# Side-chain recognition between a nanobody and a response regulator receiver domain

The target is a response regulator receiver domain-containing protein from Solirubrobacter, possibly a single domain of it: MPELPSALVVDDDPVSLMLLSAWATGAGLKPATATDGLQAHRILLSGLKPAVIVTDIEMPKLDGHALIKRVRENVALSTIPVIVVSSQPPEDEHEADHWFGKGDSARVTSVLRAVAAAAG

The starting binder is a nanobody (VHH) of 118 residues: QVQLVESGGGLVQAGGSLRLSCAASRSISKNYVMGWYRQAPGKQRELVADIFPGDVTSYADSVKGRFTIARDNAKNTAYLQMNSLKPEDTAVYYCNAGDVLSFGEKLWGQGTQVTVSS

Computed backbone of the complex, before any changes:
Amino acid sequence: MPELPSALVVDDDPVSLMLLSAWATGAGLKPATATDGLQAHRILLSGLKPAVIVTDIEMPKLDGHALIKRVRENVALSTIPVIVVSSQPPEDEHEADHWFGKGDSARVTSVLRAVAAAAG
Amino acid sequence: QVQLVESGGGLVQAGGSLRLSCAASRSISKNYVMGWYRQAPGKQRELVADIFPGDVTSYADSVKGRFTIARDNAKNTAYLQMNSLKPEDTAVYYCNAGDVLSFGEKLWGQGTQVTVSS
């Protein structure tokens, strides 16, 4: 019985979190949710190995840039694809694999479906 | 190992059309993102259009309605159809490609010049 690969979805806005989780589910991923970067980092350290991380940037406690930096610095996590979904435009230097606006469901879903297919 | 080769550039009068091609030297996977960027002298390279898996396309505001990106996976080639060209479209156009799943690995072509005269 195949288990769906996980997506770690991180956003402090509950409406955005629900929408991103629905997109992940629709792409064939099992969402695990976090409301800030610190909670997301704890989930990763607890042994969850998601196929993809989808994160906002502006969040309390640990923002998205800091979360991505910790992911890239940890050898066990450093190759996990990271997608930023943010109302802010891409910054000049960032370590995400993709950066999309909050309304860009088509490109986000395209990436999520590719992740799900590769993990299955 | 994989190389991208752009072609189709040239000199054209304002209002004219050109079609750029970007051919990969080897088969590339359906999970590749392919895109076109341009760089005018003294300016930073800017995204013009890209195409994601499932043929999901995106365009810079300055080219919407005039340019169309497409790809032919059988030929490992992306195309940029450029209509209603303006002098401000003058630039070196670069193709890039990368696996949507690979962190930081992108391939770039050498560029093709497009010059639009008034």

Residues are numbered sequentially along each chain, not by an antibody scheme. The site on the target combines a helical face (Ala106, Arg107, Ser110, Val111, Ala114 and Val115), a strand bearing His98 and Phe100, and a polar margin around Asp97 and Arg72.

From the binder's CDR2 loop, Asp50 forms a salt bridge with target Arg107, while Phe52, Pro53, Val56 and Ser58 meet the helical face. From CDR3, Val100 and Leu101 contribute nonpolar contacts, and Phe103 lies against target Arg72 and Asp97.

All structures and outcomes here come from computation, and no affinity is measured. Each step makes one replacement in the template, meaning the best design so far, and is judged against it.

## 1. Ser102Gly

Binder Ser102, in CDR3, only grazes target Asp97. Carrying Ser102Gly, the nanobody is predicted to be a stronger binder than the template, and the replacement is kept.

Glycine makes the same marginal contact, and binder Phe103 stops resting against target Asp97. The contacts do not explain the gain, though glycine may let the loop adopt a more comfortable backbone conformation.

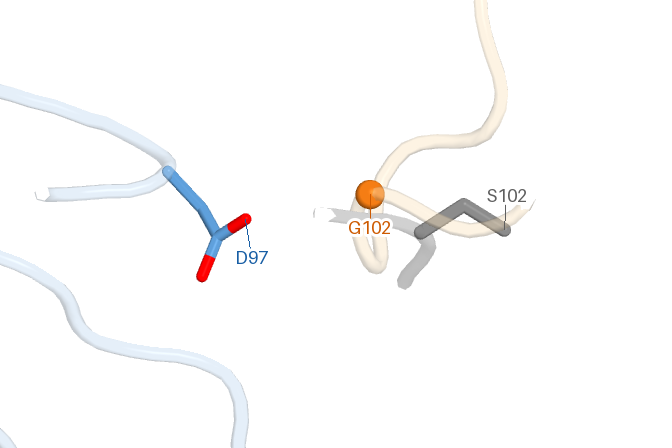
Ser102Gly beside target Asp97, with the old side chain in gray, the new residue in orange and the target in blue. These views use one predicted model apiece and draw its polar contacts as dashes; some don't hold up in repeat predictions, and the text doesn't count them.

## 2. Phe52Leu

The ring of binder Phe52, in CDR2, lies against target His98, Phe100, Arg107 and Val111. As for Phe52Leu, the binder ends up binding far worse in the prediction, so Phe52 stays.

No reliable bound arrangement emerges for the variant. Leucine is hydrophobic but lacks a broad, flat face, which suggests that nonpolar character alone is insufficient here.

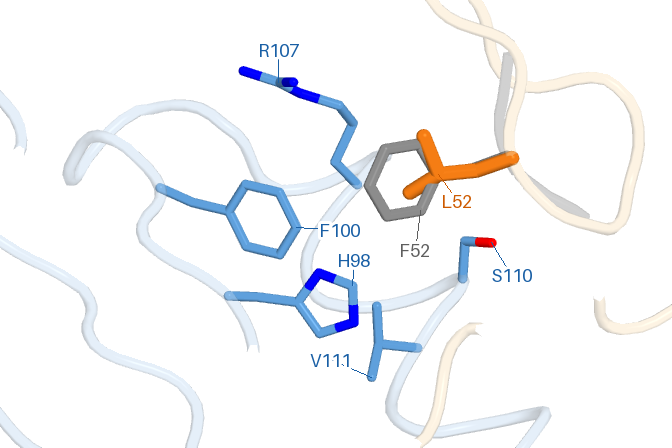
Phe52Leu with target His98, Phe100, Arg107, Ser110 and Val111.

## 3. Leu101Val

Binder Leu101, in CDR3, covers Ala114 and Val115 on the target helix. As far as binding the target goes, Leu101Val is predicted to be detrimental, and the template is unchanged.

Valine touches the same residues. Being shorter and branched nearer the backbone, it probably fits their surface less closely.

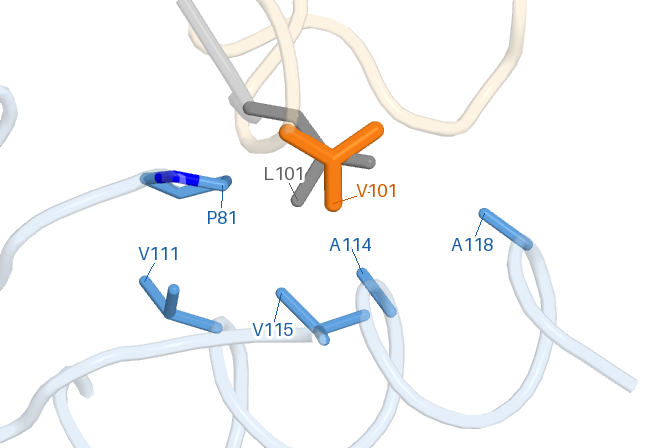
Leu101Val with target Pro81, Val111, Ala114, Val115 and Ala118.

## 4. Pro53Thr

Binder Pro53, in CDR2, forms a backbone hydrogen bond to target Ser110. If Pro53Thr is made, binding is expected to be much poorer, so proline is retained.

Threonine keeps that bond and adds hydrogen bonds to the backbone and side chain of target Ser110, so the contacts do not account for the loss. Proline's restraint on the loop may be worth more than polar bonds that must compete with water.

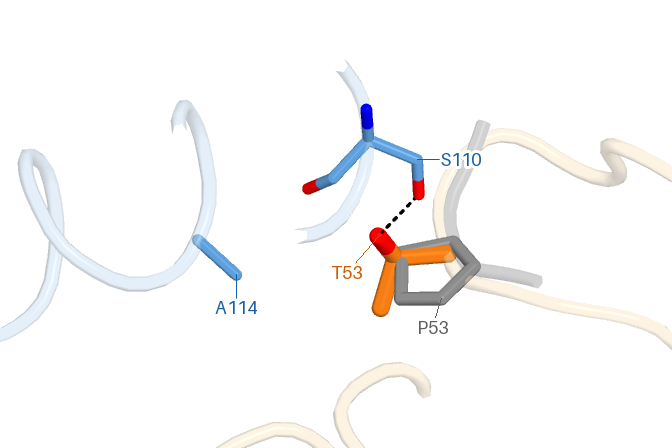
Pro53Thr near target Ser110 and Ala114.

## 5. Val100Arg

Binder Val100, in CDR3, bonds through its backbone to target His98 and rests against target Val111. The Val100Arg variant should, by prediction, bind far less tightly than the template, and it is set aside.

The variant cannot be placed on the target with confidence. A long, charged side chain is plausibly hard to accommodate where a compact, nonpolar one sits.

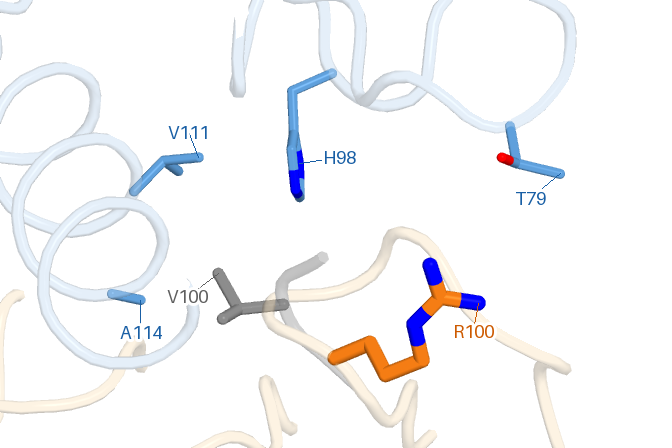
Val100Arg laid onto the template's pose, with target Thr79, His98, Val111 and Ala114.

## 6. Val100Trp

Tryptophan next replaces the same binder valine, beside target His98 and Val111. Carrying Val100Trp, the nanobody is predicted to be a much weaker binder, and valine stays.

Again the bound geometry is uncertain. Tryptophan is uncharged and largely nonpolar, so the simplest inference covering both it and arginine is that this position has little room to spare.

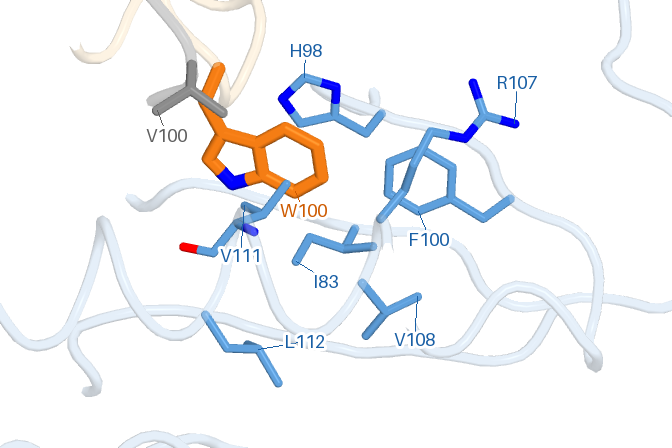
Val100Trp laid onto the template's pose, among target residues including Ile83, His98, Phe100 and Val111.

## 7. Leu101Ala

Alanine takes the place of binder Leu101, which contacts target Ala114 and Val115. With Leu101Ala, the binder ends up with far worse computed binding, and leucine remains.

Alanine merely brushes target Pro81, Asp97 and Val115, although binder Phe103 gains contact with target Pro81. The penalty exceeds that of valine, probably because a methyl group leaves most of the helical patch uncovered.

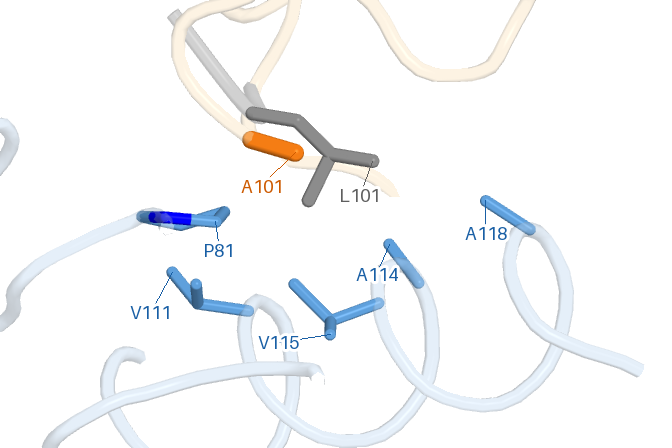
Leu101Ala with target Pro81, Val111, Ala114, Val115 and Ala118.

## 8. Ser58Gln

In the template, binder Ser58 of CDR2 both touches target Arg107 and hydrogen-bonds to it. As far as modelled binding goes, Ser58Gln is detrimental, and it is not adopted.

Glutamine still lies against the arginine, but the hydrogen bond is gone. Serine's short side chain may hold its oxygen at a suitable distance, which the longer, more flexible glutamine does not reproduce.

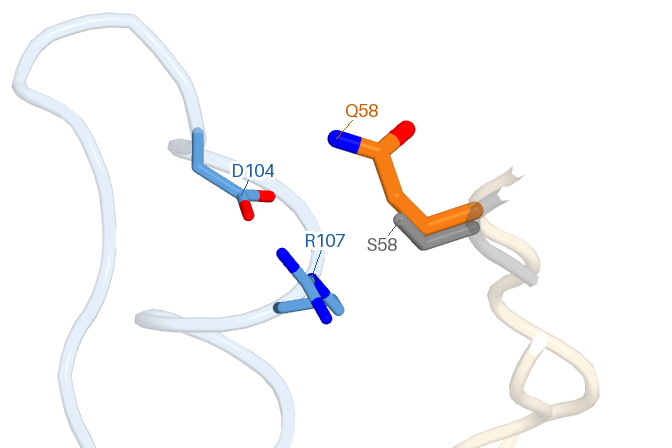
Ser58Gln near target Asp104 and Arg107.

## 9. Phe103Tyr

Binder Phe103, in CDR3, makes only a glancing contact with target Thr79 in the current template. If Phe103Tyr is made, binding is expected to be better, and the replacement joins Ser102Gly in the template.

Tyrosine lightly touches target Thr79 and Pro81, too small a change to explain the gain. Its hydroxyl may suit a partly exposed position while the aromatic ring is preserved.

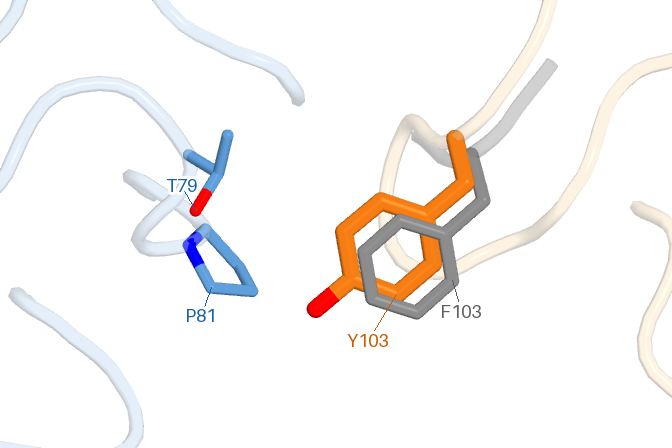
Phe103Tyr near target Thr79 and Pro81.

## 10. Phe52Glu

Glutamate replaces binder Phe52, whose ring meets target His98, Phe100, Arg107 and Val111. The Phe52Glu variant is predicted to bind far less tightly than the template, which stands.

No dependable model of the complex results. Although a carboxylate could in principle pair with target Arg107, binder Asp50 already does so, and exchanging the ring for a charge beside nonpolar residues is probably costly.

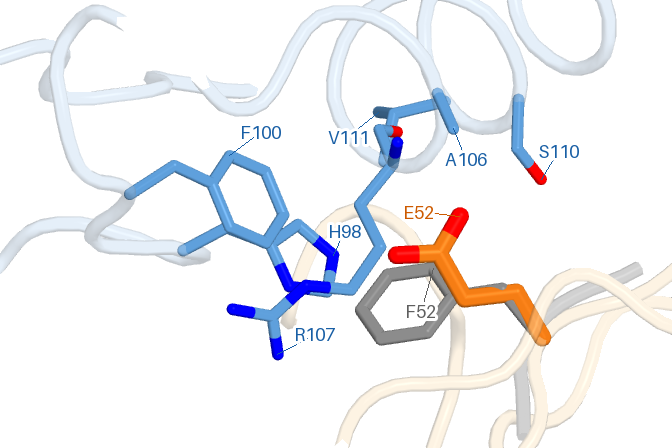
Phe52Glu laid onto the template's pose, with target residues including His98, Phe100, Arg107 and Val111.

## 11. Leu101Ile

Binder Leu101, lying over target Ala114 and Val115, is exchanged for its isomer. Carrying Leu101Ile, the nanobody is expected to be a weaker binder, so leucine is kept.

Isoleucine preserves these contacts with the same volume and similar hydrophobicity. The difference therefore seems to lie in shape: like valine, it branches at the beta carbon, whereas leucine branches one atom farther out.

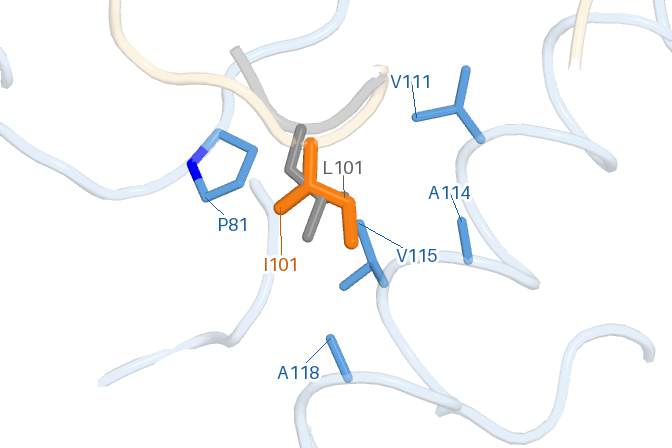
Leu101Ile with target Pro81, Val111, Ala114, Val115 and Ala118.

## 12. Phe52Gly

Binder Phe52 spans the target's strand, at His98 and Phe100, and its helix, at Arg107 and Val111. As for Phe52Gly, the binder ends up binding far worse in the model, and the template is unchanged.

The variant has no well-defined position on the target. Removing the side chain presumably leaves a gap in the interface and may also loosen CDR2.

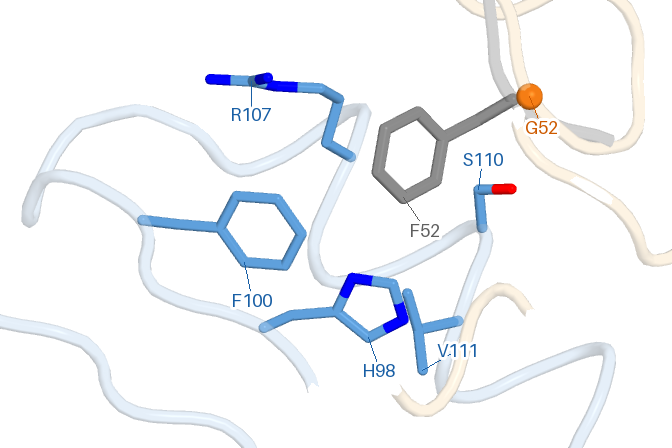
Phe52Gly laid onto the template's pose, with target His98, Phe100, Arg107, Ser110 and Val111.

## 13. Phe52Gln

Glutamine is placed at binder position 52, where phenylalanine contacts target His98, Phe100, Arg107 and Val111. As far as binding the target goes, Phe52Gln is predicted to be strongly detrimental, and it is dropped.

The complex is too uncertain for contacts to be assigned. Since the neutral amide also fares badly, glutamate's result probably reflects loss of the ring and not charge alone.

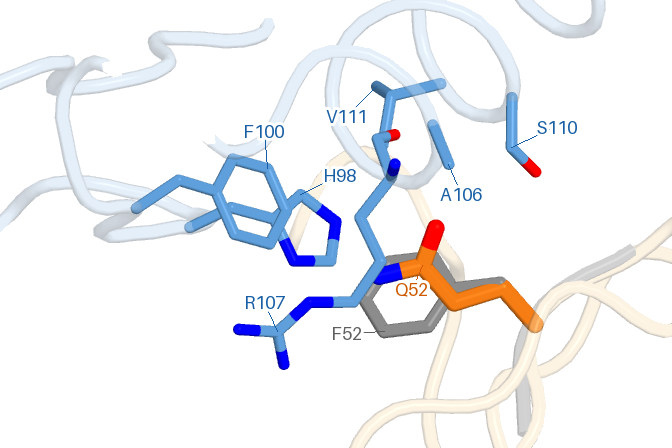
Phe52Gln laid onto the template's pose, with target residues including His98, Phe100, Arg107 and Val111.

## 14. Gly104Arg

Binder Gly104, in CDR3, has no consistent contact with the target. If Gly104Arg is made, binding is predicted to be better, and the template now carries it alongside Ser102Gly and Phe103Tyr.

The arginine lies along target Asp97, forming a salt bridge and a backbone hydrogen bond with it, and also bonds to the backbone of target Ser78. Elsewhere, binder Tyr103 gains contact and a backbone hydrogen bond with target Asp97, and binder Val56 meets target Ser110. The new side chain also rests against target Arg72, a like charge, but the added interactions apparently outweigh any repulsion.

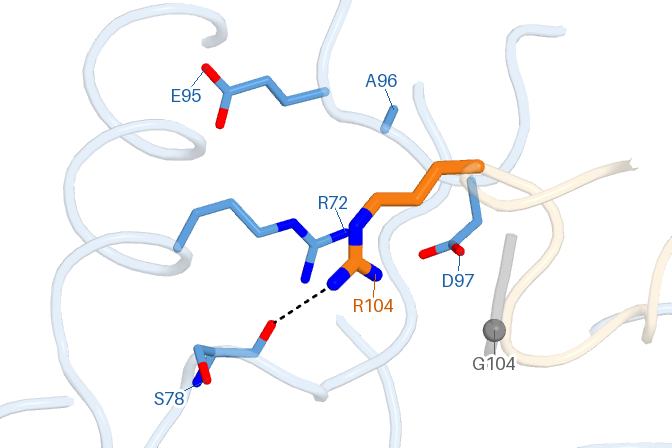
Gly104Arg, with the earlier binder laid onto the new pose, beside target Arg72, Ser78, Glu95, Ala96 and Asp97.

## 15. Leu101Asn

In this template, binder Leu101 reaches target Pro81 as well as Ala114 and Val115. The Leu101Asn variant should, by computation, bind less tightly, and it is not carried forward.

Asparagine keeps only the contact with target Val115. It branches as leucine does and may fill part of the space, but its polar amide is likely a poorer partner for this nonpolar patch.

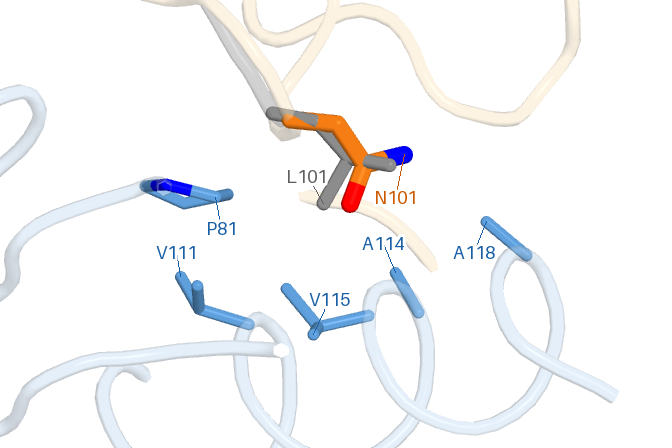
Leu101Asn with target Pro81, Val111, Ala114, Val115 and Ala118.

## 16. Phe52Leu

Leucine is now tried at binder position 52 in the current template, where phenylalanine still touches target His98, Phe100, Arg107 and Val111. Carrying Phe52Leu, the nanobody is predicted to be a much weaker binder, and Phe52 stays.

This time a bound arrangement is obtained. Leucine contacts target Phe100, Arg107 and Ser110 but misses His98 and Val111, which suggests that it cannot cover the surface the ring does.

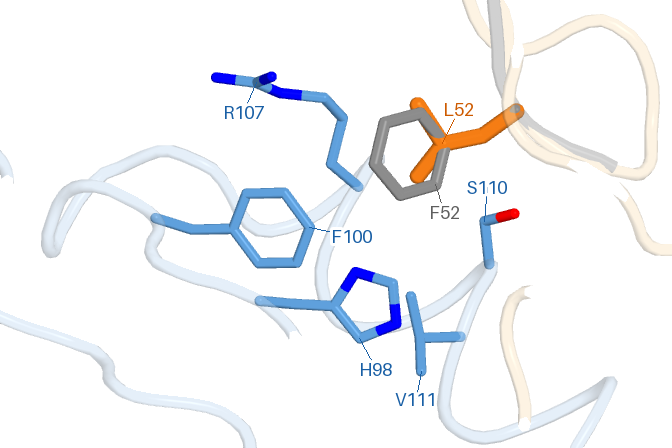
Phe52Leu amid target His98, Phe100, Arg107, Ser110 and Val111.

## 17. Phe52Ser

Serine replaces binder Phe52 in the same setting of target His98, Phe100, Arg107 and Val111. With Phe52Ser, the binder ends up with far worse predicted binding, and the template stands.

The variant settles into no trustworthy arrangement on the target. A small hydroxyl side chain presumably supplies neither the area nor the nonpolar character of the ring.

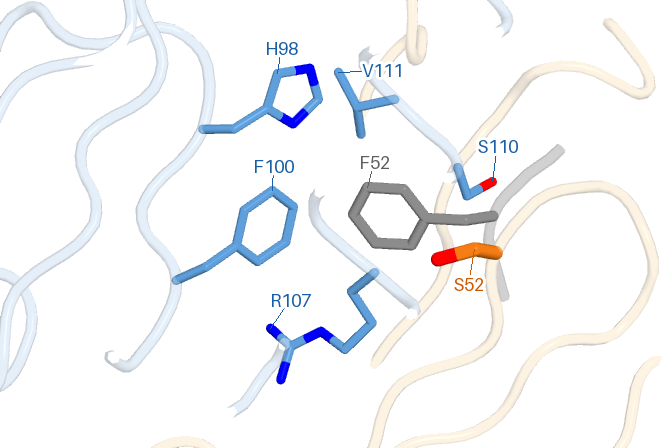
Phe52Ser laid onto the template's pose, with target His98, Phe100, Arg107, Ser110 and Val111.

## 18. Tyr103Arg

Binder Tyr103 lies against target Asp97 and His98, and its backbone hydrogen-bonds to the aspartate. As far as computed binding goes, Tyr103Arg is detrimental, so tyrosine is retained.

The new arginine finds no lasting contact, and binder Arg104 loses its contact with target Arg72 and its bond to target Ser78. The aromatic residue may help to seat its neighbour, whereas adjacent arginines may repel each other.

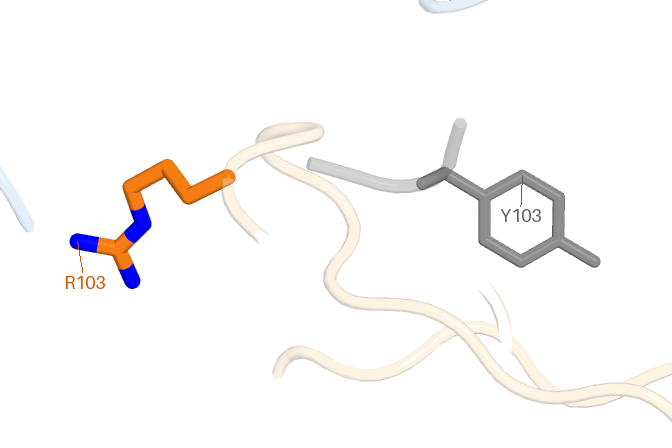
Tyr103Arg, with the earlier binder laid onto the new pose.

## 19. Tyr103Pro

Proline replaces binder Tyr103, which touches target His98 and both touches and bonds to target Asp97. If Tyr103Pro is made, binding is expected to be much poorer, and tyrosine stays.

Proline only skims target Asp97. Binder Phe52 loses contact with target His98 as binder Val100 gains it, and binder Arg104 leaves target Arg72 and bonds to the backbone of target Ala96. Lacking both an aromatic ring and a backbone NH, proline probably removes an anchor and reshapes the loop.

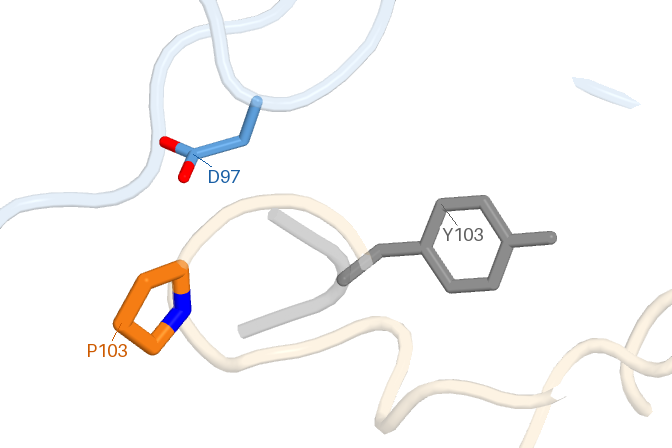
Tyr103Pro beside target Asp97, with the earlier binder laid onto the new pose.

## The resulting design

The best design overall is the template from step 14: QVQLVESGGGLVQAGGSLRLSCAASRSISKNYVMGWYRQAPGKQRELVADIFPGDVTSYADSVKGRFTIARDNAKNTAYLQMNSLKPEDTAVYYCNAGDVLGYREKLWGQGTQVTVSS

It carries Ser102Gly, Phe103Tyr and Gly104Arg, all in CDR3. It is predicted to bind far better than the starting nanobody, and its interface is modelled with confidence.

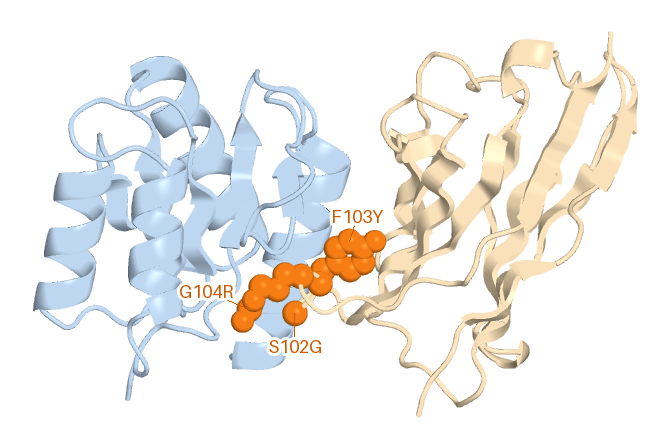
The whole final complex, with the target in pale blue, the binder in pale orange, and Ser102Gly, Phe103Tyr and Gly104Arg as orange spheres.

## What the target asks of a binder

The predictions favor a closely fitted nonpolar core. Binder Phe52 supplies an aromatic ring across the target's strand and helix, and every replacement tried there carries a large penalty. A compact valine is favored at binder position 100, against target Val111, and leucine at position 101, over target Pro81, Ala114 and Val115.

Around this core, the favored design keeps binder Asp50, Val56 and Ser58 against target Arg107, although the first two are never varied, and Pro53 beside target Ser110. In CDR3 the predictions prefer glycine at 102, tyrosine at 103, and an arginine at 104 that engages target Asp97 and the backbone of target Ser78.

In the binder, the predictions argue against giving up the ring at 52 or 103, adding bulk at 100, using a shorter, polar or beta-branched residue at 101, and placing threonine at 53 or glutamine at 58. Extra hydrogen bonds or charges do not by themselves improve predicted binding. They appear to help where they meet a complementary partner while leaving the core and the shape of the loops intact.